Mutating a nanobody against a Dabb family protein

The target is a Dabb family protein from Myxococcia, with this sequence: MIERVVLIKLKPEFATDEQRAAIAETTAATLPQAEGVRALRIGTPADARTRRDWDLCLQVVLDDVDAVERYRVDRVHRAYADEFLKPLMAKIHVFNFERFEAVAVS

The binder is a nanobody (VHH) that starts as: QVQLVESGGGLVQSGDSLRLSCTASGRSISEFAVGWYRQAPGKRRELVADILKYGSTYYADSVKGRFTISRDNTKDTVYLQMNSLKPEDTAVYYCNAFELKTMKDYWGKGTQVTVSS

The two are predicted to dock like this:
């Protein structure tokens, strides 16, 4: 399992609570339909330290590195990135991690 | 809501070129990401190439370097220039228009491309 982590800084004119929520809603309606997405989590800043550097965090779960490539070239993902996200963002960092899970005792 | 008409298919020899056209009516082609798909008998429909709303392109590995997709929004048309055609390129070629906002696909009826050896 791959955890794909995407950190996005928005252009200043879009870096508001209302715009972050609207962007998160659109992302939640769009990216789960891209090839290979097993799960999607979307985060907005929980504190001022985080908000200074980043506006959104996307966590995309994919099966393996081949699934990451199929996702990367998928039309829904590419259209989302080029048509929706790119006009709004100032900065983006993308990381692909092998998922290691610890079972929490509750 | 949008109609797509493909043209330019036909029978050609291996090594020849063809240019496919996909013309939109009802709505402007500029509203869409546009792709060419192909389907050979007994096979799944596969993406050949696409061009996104703002001009970014993607090509399947099997056609990269031989095929070129382009758009002319003033003519409501997307083109697929197919060079160095091979018998394995034989298929029905379909134009697809995709609208991100609605997640809707629109399909043309297809045009036959046949490449003899």
């Amino acid at each position: 399992m791959i955890e794909r982590v995407v950190l996005i800084k928005l252009k200043p004119e879009f870096a508001t609570d209302e715009q972050r929520a609207a962007i998160a809603e659109t992302t939640a309606a769009t990216l789960p339909q891209a090839e290979g997405v097993r799960a999607l989590r979307i985060g907005t800043p929980a504190d001022a330290r985080t908000r200074r550097d980043w506006d959104l965090c996307l966590q995309v779960v994919l099966d393996d590195v081949d699934a990451v490539e199929r996702y990367r070239v998928d039309r829904v993902h590419r259209a989302y990135a080029d048509e929706f996200l790119k006009p709004l963002m100032a900065k983006i960092h993308v990381f692909n991690f092998e998922r290691f899970e610890a079972v929490a005792v509750s | 809501q949008v109609q797509l008409v493909e043209s330019g298919g036909g029978l050609v020899q291996s090594g020849d070129s063809l240019r496919l056209s996909c013309t939109a009516s009802g709505r402007s082609i500029s509203e869409f990401a546009v792709g060419w798909y192909r389907q050979a008998p007994g096979k799944r429909r596969e993406l050949v190439a696409d061009i996104l709303k703002y001009g970014s392109t993607y090509y399947a590995d099997s056609v990269k370097g031989r095929f070129t997709i382009s758009r002319d929004n003033t003519k409501d048309t997307v083109y697929l220039q197919m060079n160095s055609l091979k018998p394995e390129d034989t298929a029905v070629y379909y134009c697809n228009a995709f609208e991100l906002k609605t997640m809707k696909d629109y399909w043309g009826k297809g045009t036959q491309v046949t490449v003899s050896s």

The site lies on the target's helices and includes charged residues (R75, R78, D82, E83), polar ones (T30, Q33) and largely hydrophobic ones (V73, V76, A79, Y80, F84). Numbering runs sequentially along each chain and follows no antibody scheme.

All structures and effects here come from comparing computed predictions, and none is measured. Each variant is built on and compared with the best design so far, called the template.

Q: In the starting nanobody, L52 in CDR2 rests against target R78 and D82, and F98 in CDR3 against target R75. What do L52M and F98T do together?

A: The variant scores far below the template, and no reliable complex is predicted. Losing the ring beside the arginine may be responsible, but the two mutations cannot be separated.

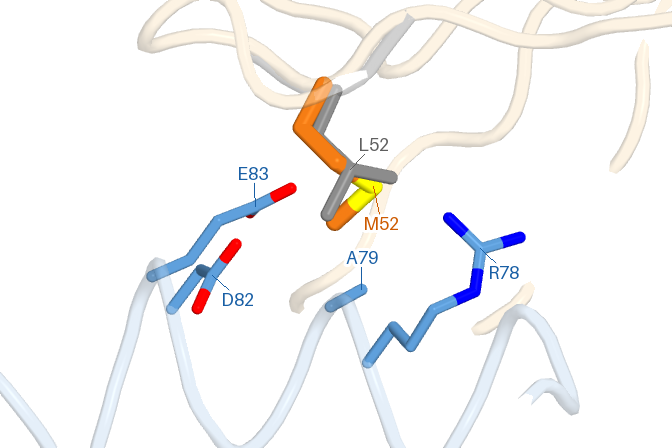
L52M laid onto the earlier pose, with the old side chain gray, the new one orange and target R78, A79, D82 and E83 blue. Dashes in these pictures mark polar contacts in a single prediction; the text follows the consensus of the predictions, so the two can differ.

Q: Binder D50 in CDR2 forms a salt bridge with target R78, while L100 in CDR3 touches target A79, Y80 and E83. How do D50E and L100Y fare?

A: The predicted effect is strongly negative, leaving the nanobody's placement uncertain. Both side chains grow, so either could crowd the interface.

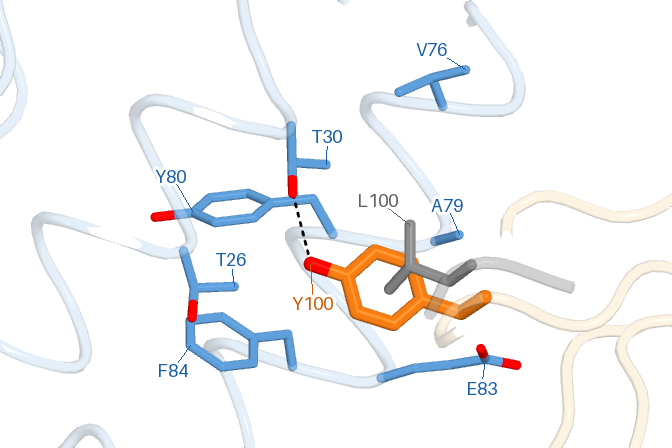
L100Y among target T30, A79, Y80, E83 and F84.

Q: Binder S56 in CDR2 only grazes target D82. What comes of S56T?

A: The score is essentially unchanged, and serine stays. Threonine makes a hydrogen bond to D82, which may do little more than replace one with water.

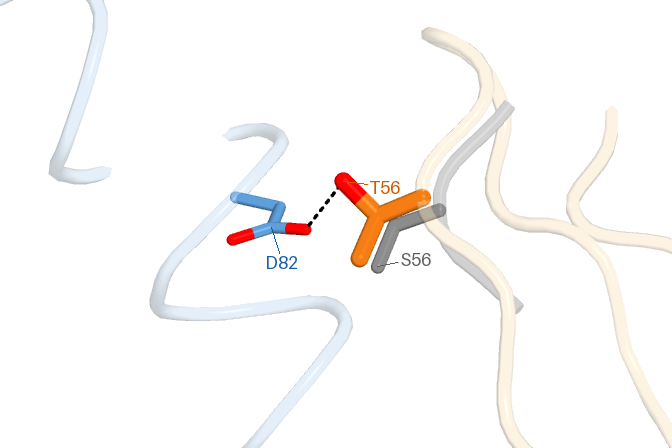
S56T beside target D82.

Q: What about D50W, at the binder position paired with target R78?

A: It is predicted to weaken binding greatly, and no dependable pose emerges. Tryptophan removes the charge and adds bulk, probably in a space suited to a short acid.

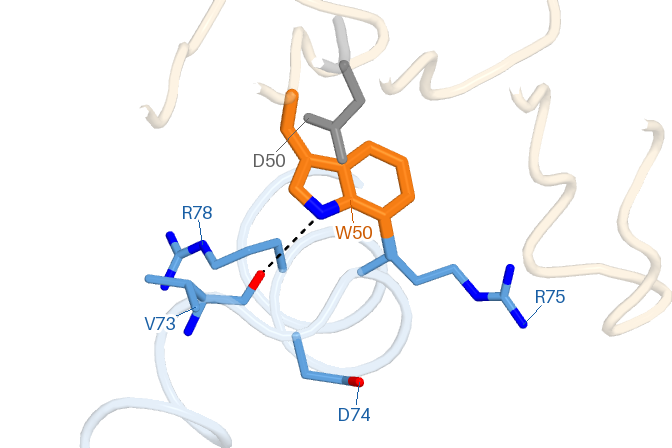
D50W with target V73, D74, R75 and R78.

Q: Binder D105 in CDR3 makes a salt bridge with target R75. What follows from D105Q?

A: The variant scores above the starting design and becomes the template. Glutamine holds R75 through a hydrogen bond, while binder M103 gains contact with target T30 and binder L100 loses target E83. The contacts do not clearly explain the gain, though a neutral amide may cost less to strip of water than an acid.

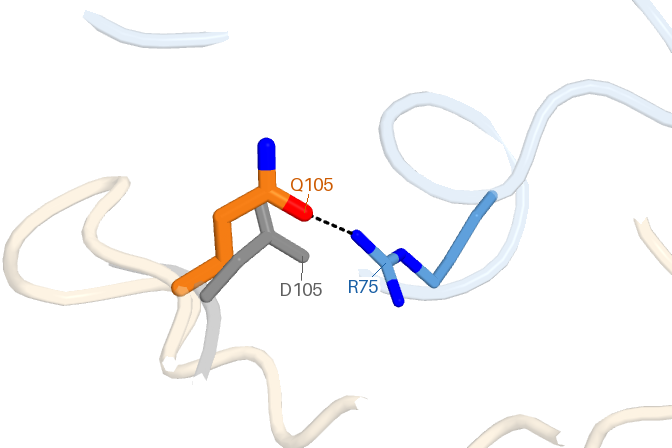
D105Q next to target R75.

Q: Binder F32 in CDR1 has no consistent target contact, whereas M103 in CDR3 lies against target T30, Q33 and V76. How does F32Y with M103L compare?

A: It scores about level with the template, and neither mutation is kept. Y32 still has no steady partner and L103 retains only Q33, suggesting that methionine's other contacts are dispensable.

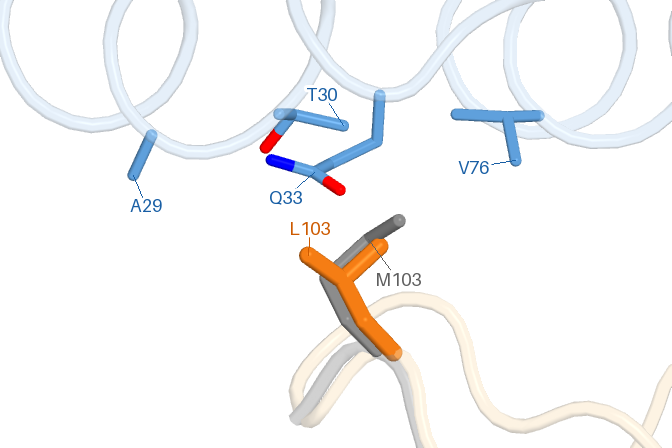
M103L near target A29, T30, Q33 and V76.

Q: Binder A33 in CDR1 brushes target E83, and Y58 in CDR2 leans on target V73 and R78. What happens with A33K and Y58F?

A: The score falls far below the template's, with no trustworthy placement. Lysine might have too little room despite the nearby acid, or the tyrosine hydroxyl might matter.

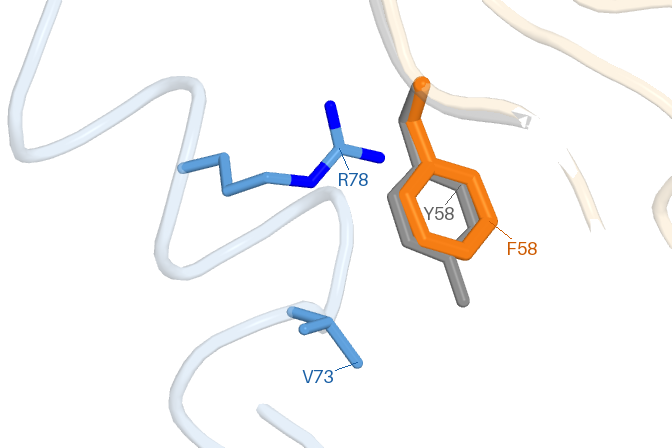
Y58F overlaid on the earlier pose, with target V73 and R78.

Q: Binder Y54 in CDR2 sits against target E83. What does Y54F do?

A: The predicted effect is neutral, so the template stands. Phenylalanine still meets E83, although binder M103 loses target T30. The hydroxyl appears to contribute little.

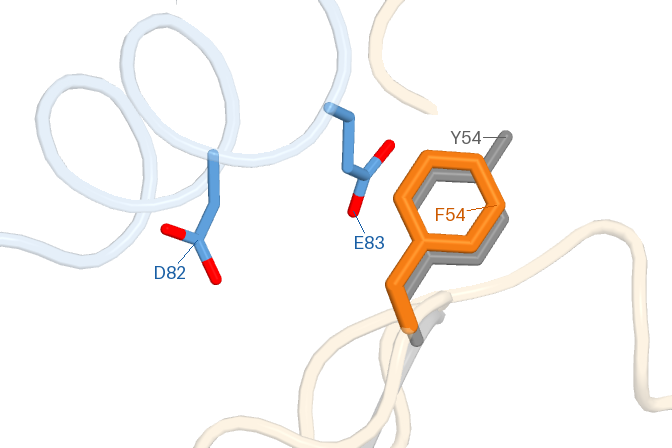
Y54F beside target D82 and E83.

Q: And F98Y, which adds a hydroxyl to the binder ring lying against target R75?

A: Binding is predicted to weaken sharply. Tyrosine keeps R75 and also reaches target V76, so the contacts alone do not explain the loss. Burying a hydroxyl without a partner is one possible cause.

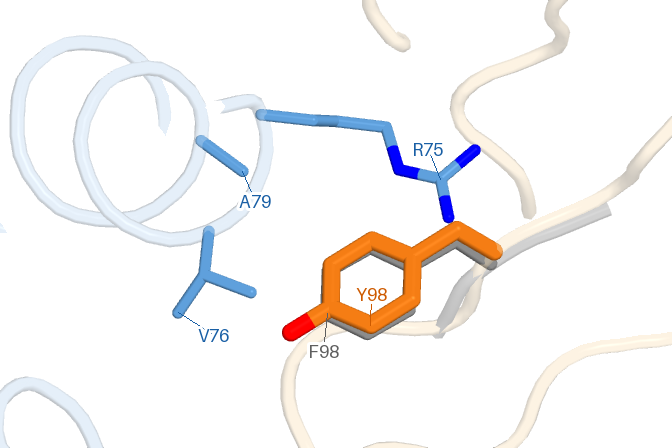
F98Y with target R75, V76 and A79.

Q: Binder N96 in CDR3 is hydrogen-bonded to target R75. How does N96V fare?

A: It scores far below the template and yields no convincing complex. Valine's side chain cannot accept a hydrogen bond, which suggests that this polar link is important.

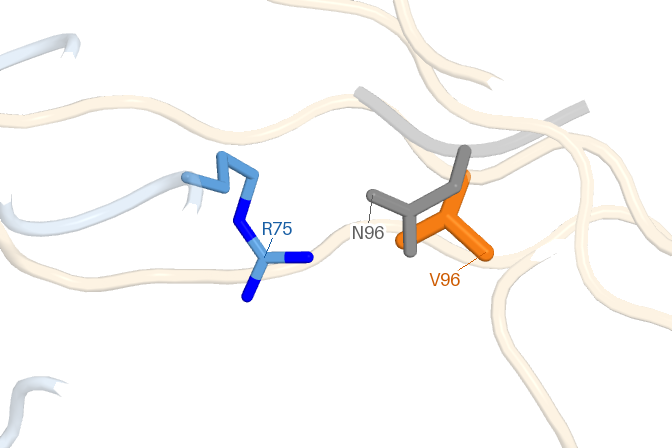
N96V beside target R75.

Q: What if N96Y changes that same partner of target R75, while L100T replaces the leucine touching target A79 and Y80?

A: A large negative effect is predicted, and the pose is unresolved. Tyrosine may crowd the arginine, and threonine offers less hydrophobic surface, but neither can be singled out.

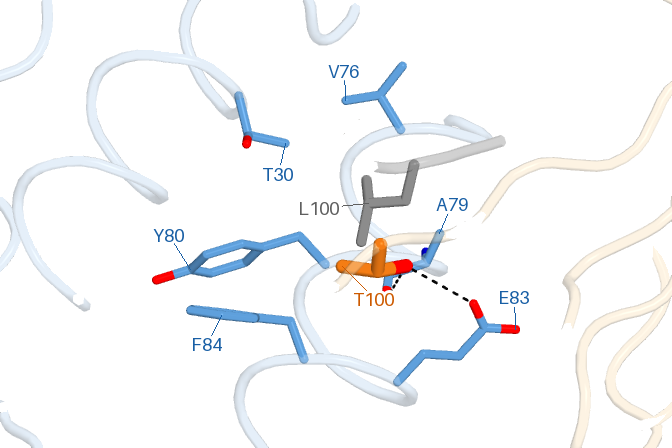
L100T among target T30, A79, Y80 and F84.

Q: How does L100I, a change in branching next to target A79 and Y80, compare?

A: It makes no appreciable difference to the score and is not adopted. Isoleucine keeps both contacts and adds target T30. Binder framework residue Y37 gains packing and a hydrogen bond with target R75, a bond also seen in the starting design, and binder L52 reaches target E83. More contacts need not mean a better design.

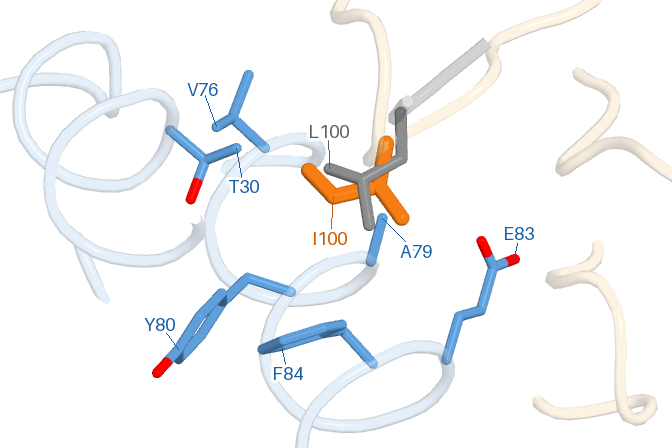
L100I with target T30, V76, A79 and Y80.

Q: What does L100Y do alone, in place of the leucine against target A79 and Y80?

A: This variant scores below the template. Tyrosine retains those neighbors and both touches and hydrogen-bonds to target T30, while binder Y37 bonds to target R75. However, binder L52, Y58 and M103 lose target D82, R78 and T30, respectively. Accommodating the hydroxyl-bearing ring may shift the rest of the interface.

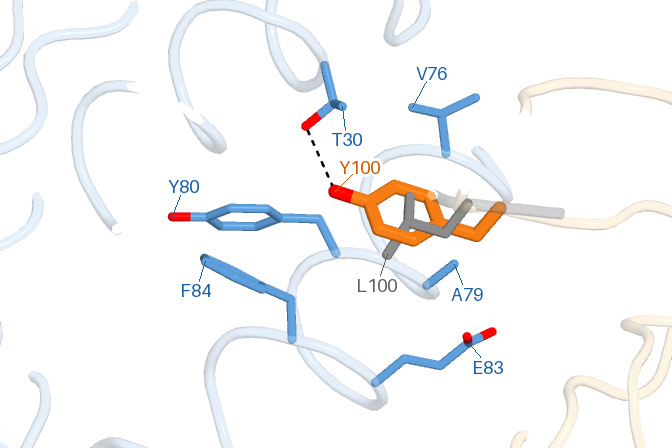
L100Y near target T30, A79, Y80 and F84.

Q: Binder K101 in CDR3 has no lasting contact with the target. What is the effect of K101R?

A: The score holds roughly steady, and lysine remains. Arginine finds no regular partner either, which probably explains the indifference.

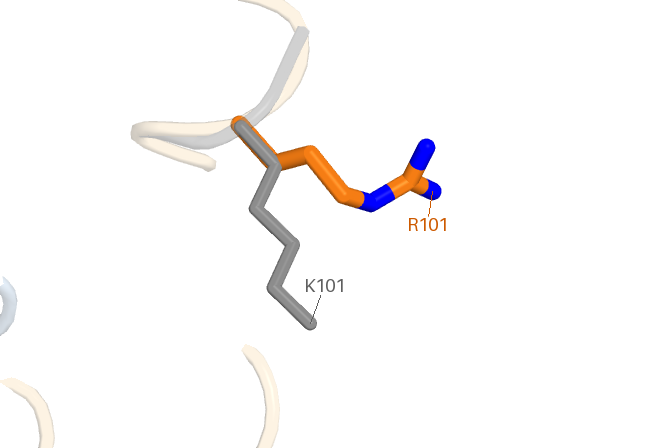
K101R, with no target residue near enough to be drawn.

Q: What happens when Y54W enlarges the binder ring beside target E83?

A: The predicted effect is negative. Tryptophan still touches E83, and binder M103 loses target T30. That contact also disappears with the neutral Y54F, so the larger ring is the likelier cause.

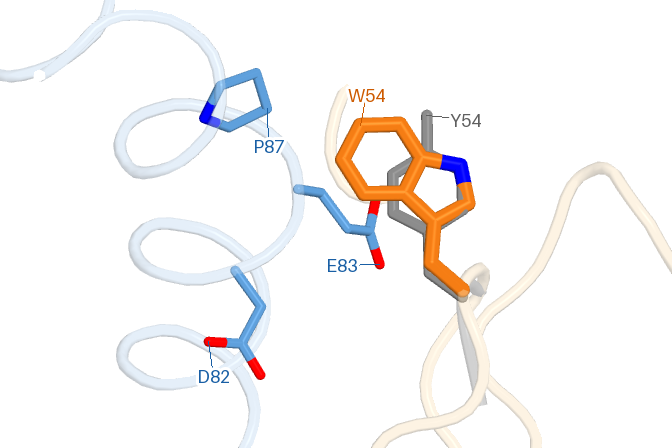
Y54W with target D82, E83 and P87.

Q: Binder L52 contacts target R78 and D82, and binder F98 contacts target R75. How do L52D and F98Y do as a pair?

A: They are predicted to weaken binding severely, with no reliable pose. F98Y alone already carries a large penalty, so this says little about aspartate at position 52.

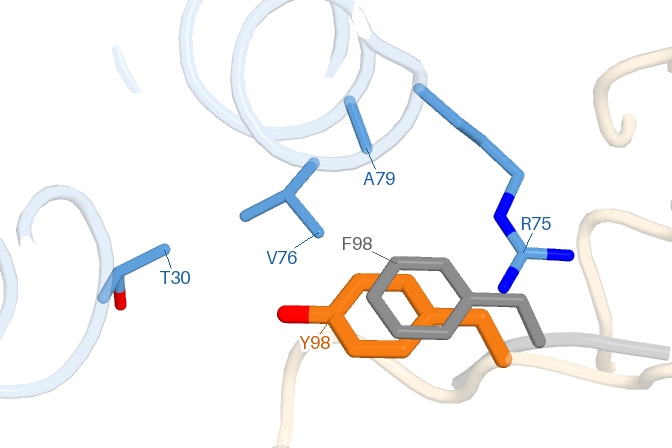
F98Y near target T30, R75, V76 and A79.

Q: Binder Y54 meets target E83, and binder L100 meets target A79 and Y80. What comes of combining Y54F and L100F?

A: The variant scores above the template and replaces it. F54 keeps E83, while F100 spans target T30, A79, Y80 and F84. Binder S56 gains a backbone hydrogen bond with target R78, although binder L52 loses target D82 and binder Y58 loses target R78. Since Y54F alone is neutral, L100F probably supplies the gain, perhaps by filling the hydrophobic patch without having to accommodate tyrosine's hydroxyl.

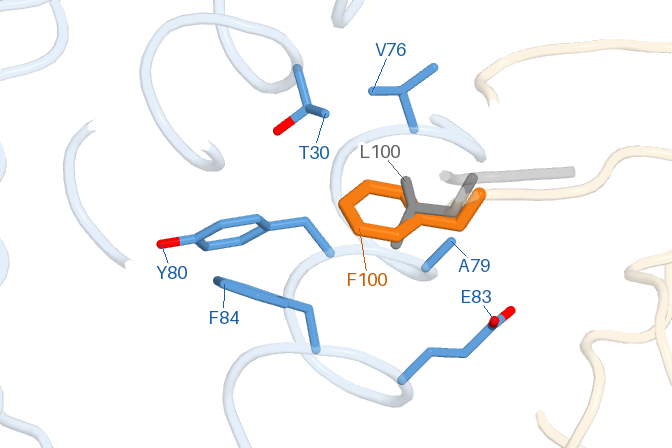
L100F among target T30, A79, Y80 and F84.

The best design overall carries Y54F, L100F and D105Q. It scores above the starting nanobody, and its interface is predicted with confidence. Its sequence is: QVQLVESGGGLVQSGDSLRLSCTASGRSISEFAVGWYRQAPGKRRELVADILKFGSTYYADSVKGRFTISRDNTKDTVYLQMNSLKPEDTAVYYCNAFEFKTMKQYWGKGTQVTVSS

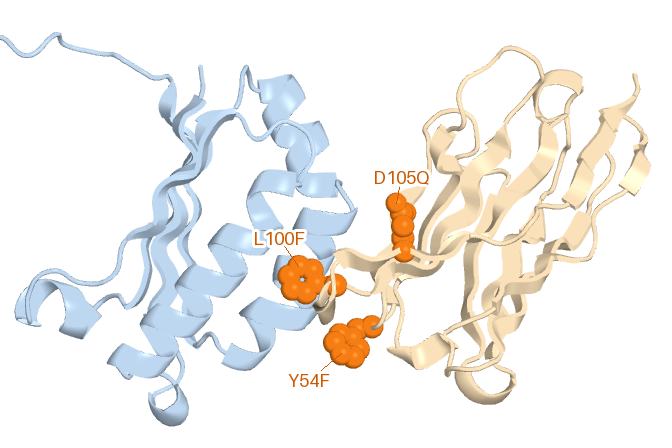
The whole final complex, with the target pale blue, the binder pale orange and the side chains changed by Y54F, L100F and D105Q as orange spheres.

The predictions favor a binder that surrounds target R75 with neutral hydrogen-bonding groups, from Y37, N96 and Q105, and with the plain ring of F98. Target R78 appears best served by the short acid D50, with binder L52 and S56 alongside and Y58 on nearby target V73. At binder position 100, phenylalanine looks the best of the residues tried for the patch formed by target T30, A79, Y80 and F84. Against target E83, binder K53 is joined by either tyrosine or phenylalanine at 54, and the conservative changes tried at binder positions 32, 56, 101 and 103 are tolerated.

In the binder, the predictions argue against tyrosine at 98 or 100, tryptophan at 50 or 54, and giving up the asparagine at 96.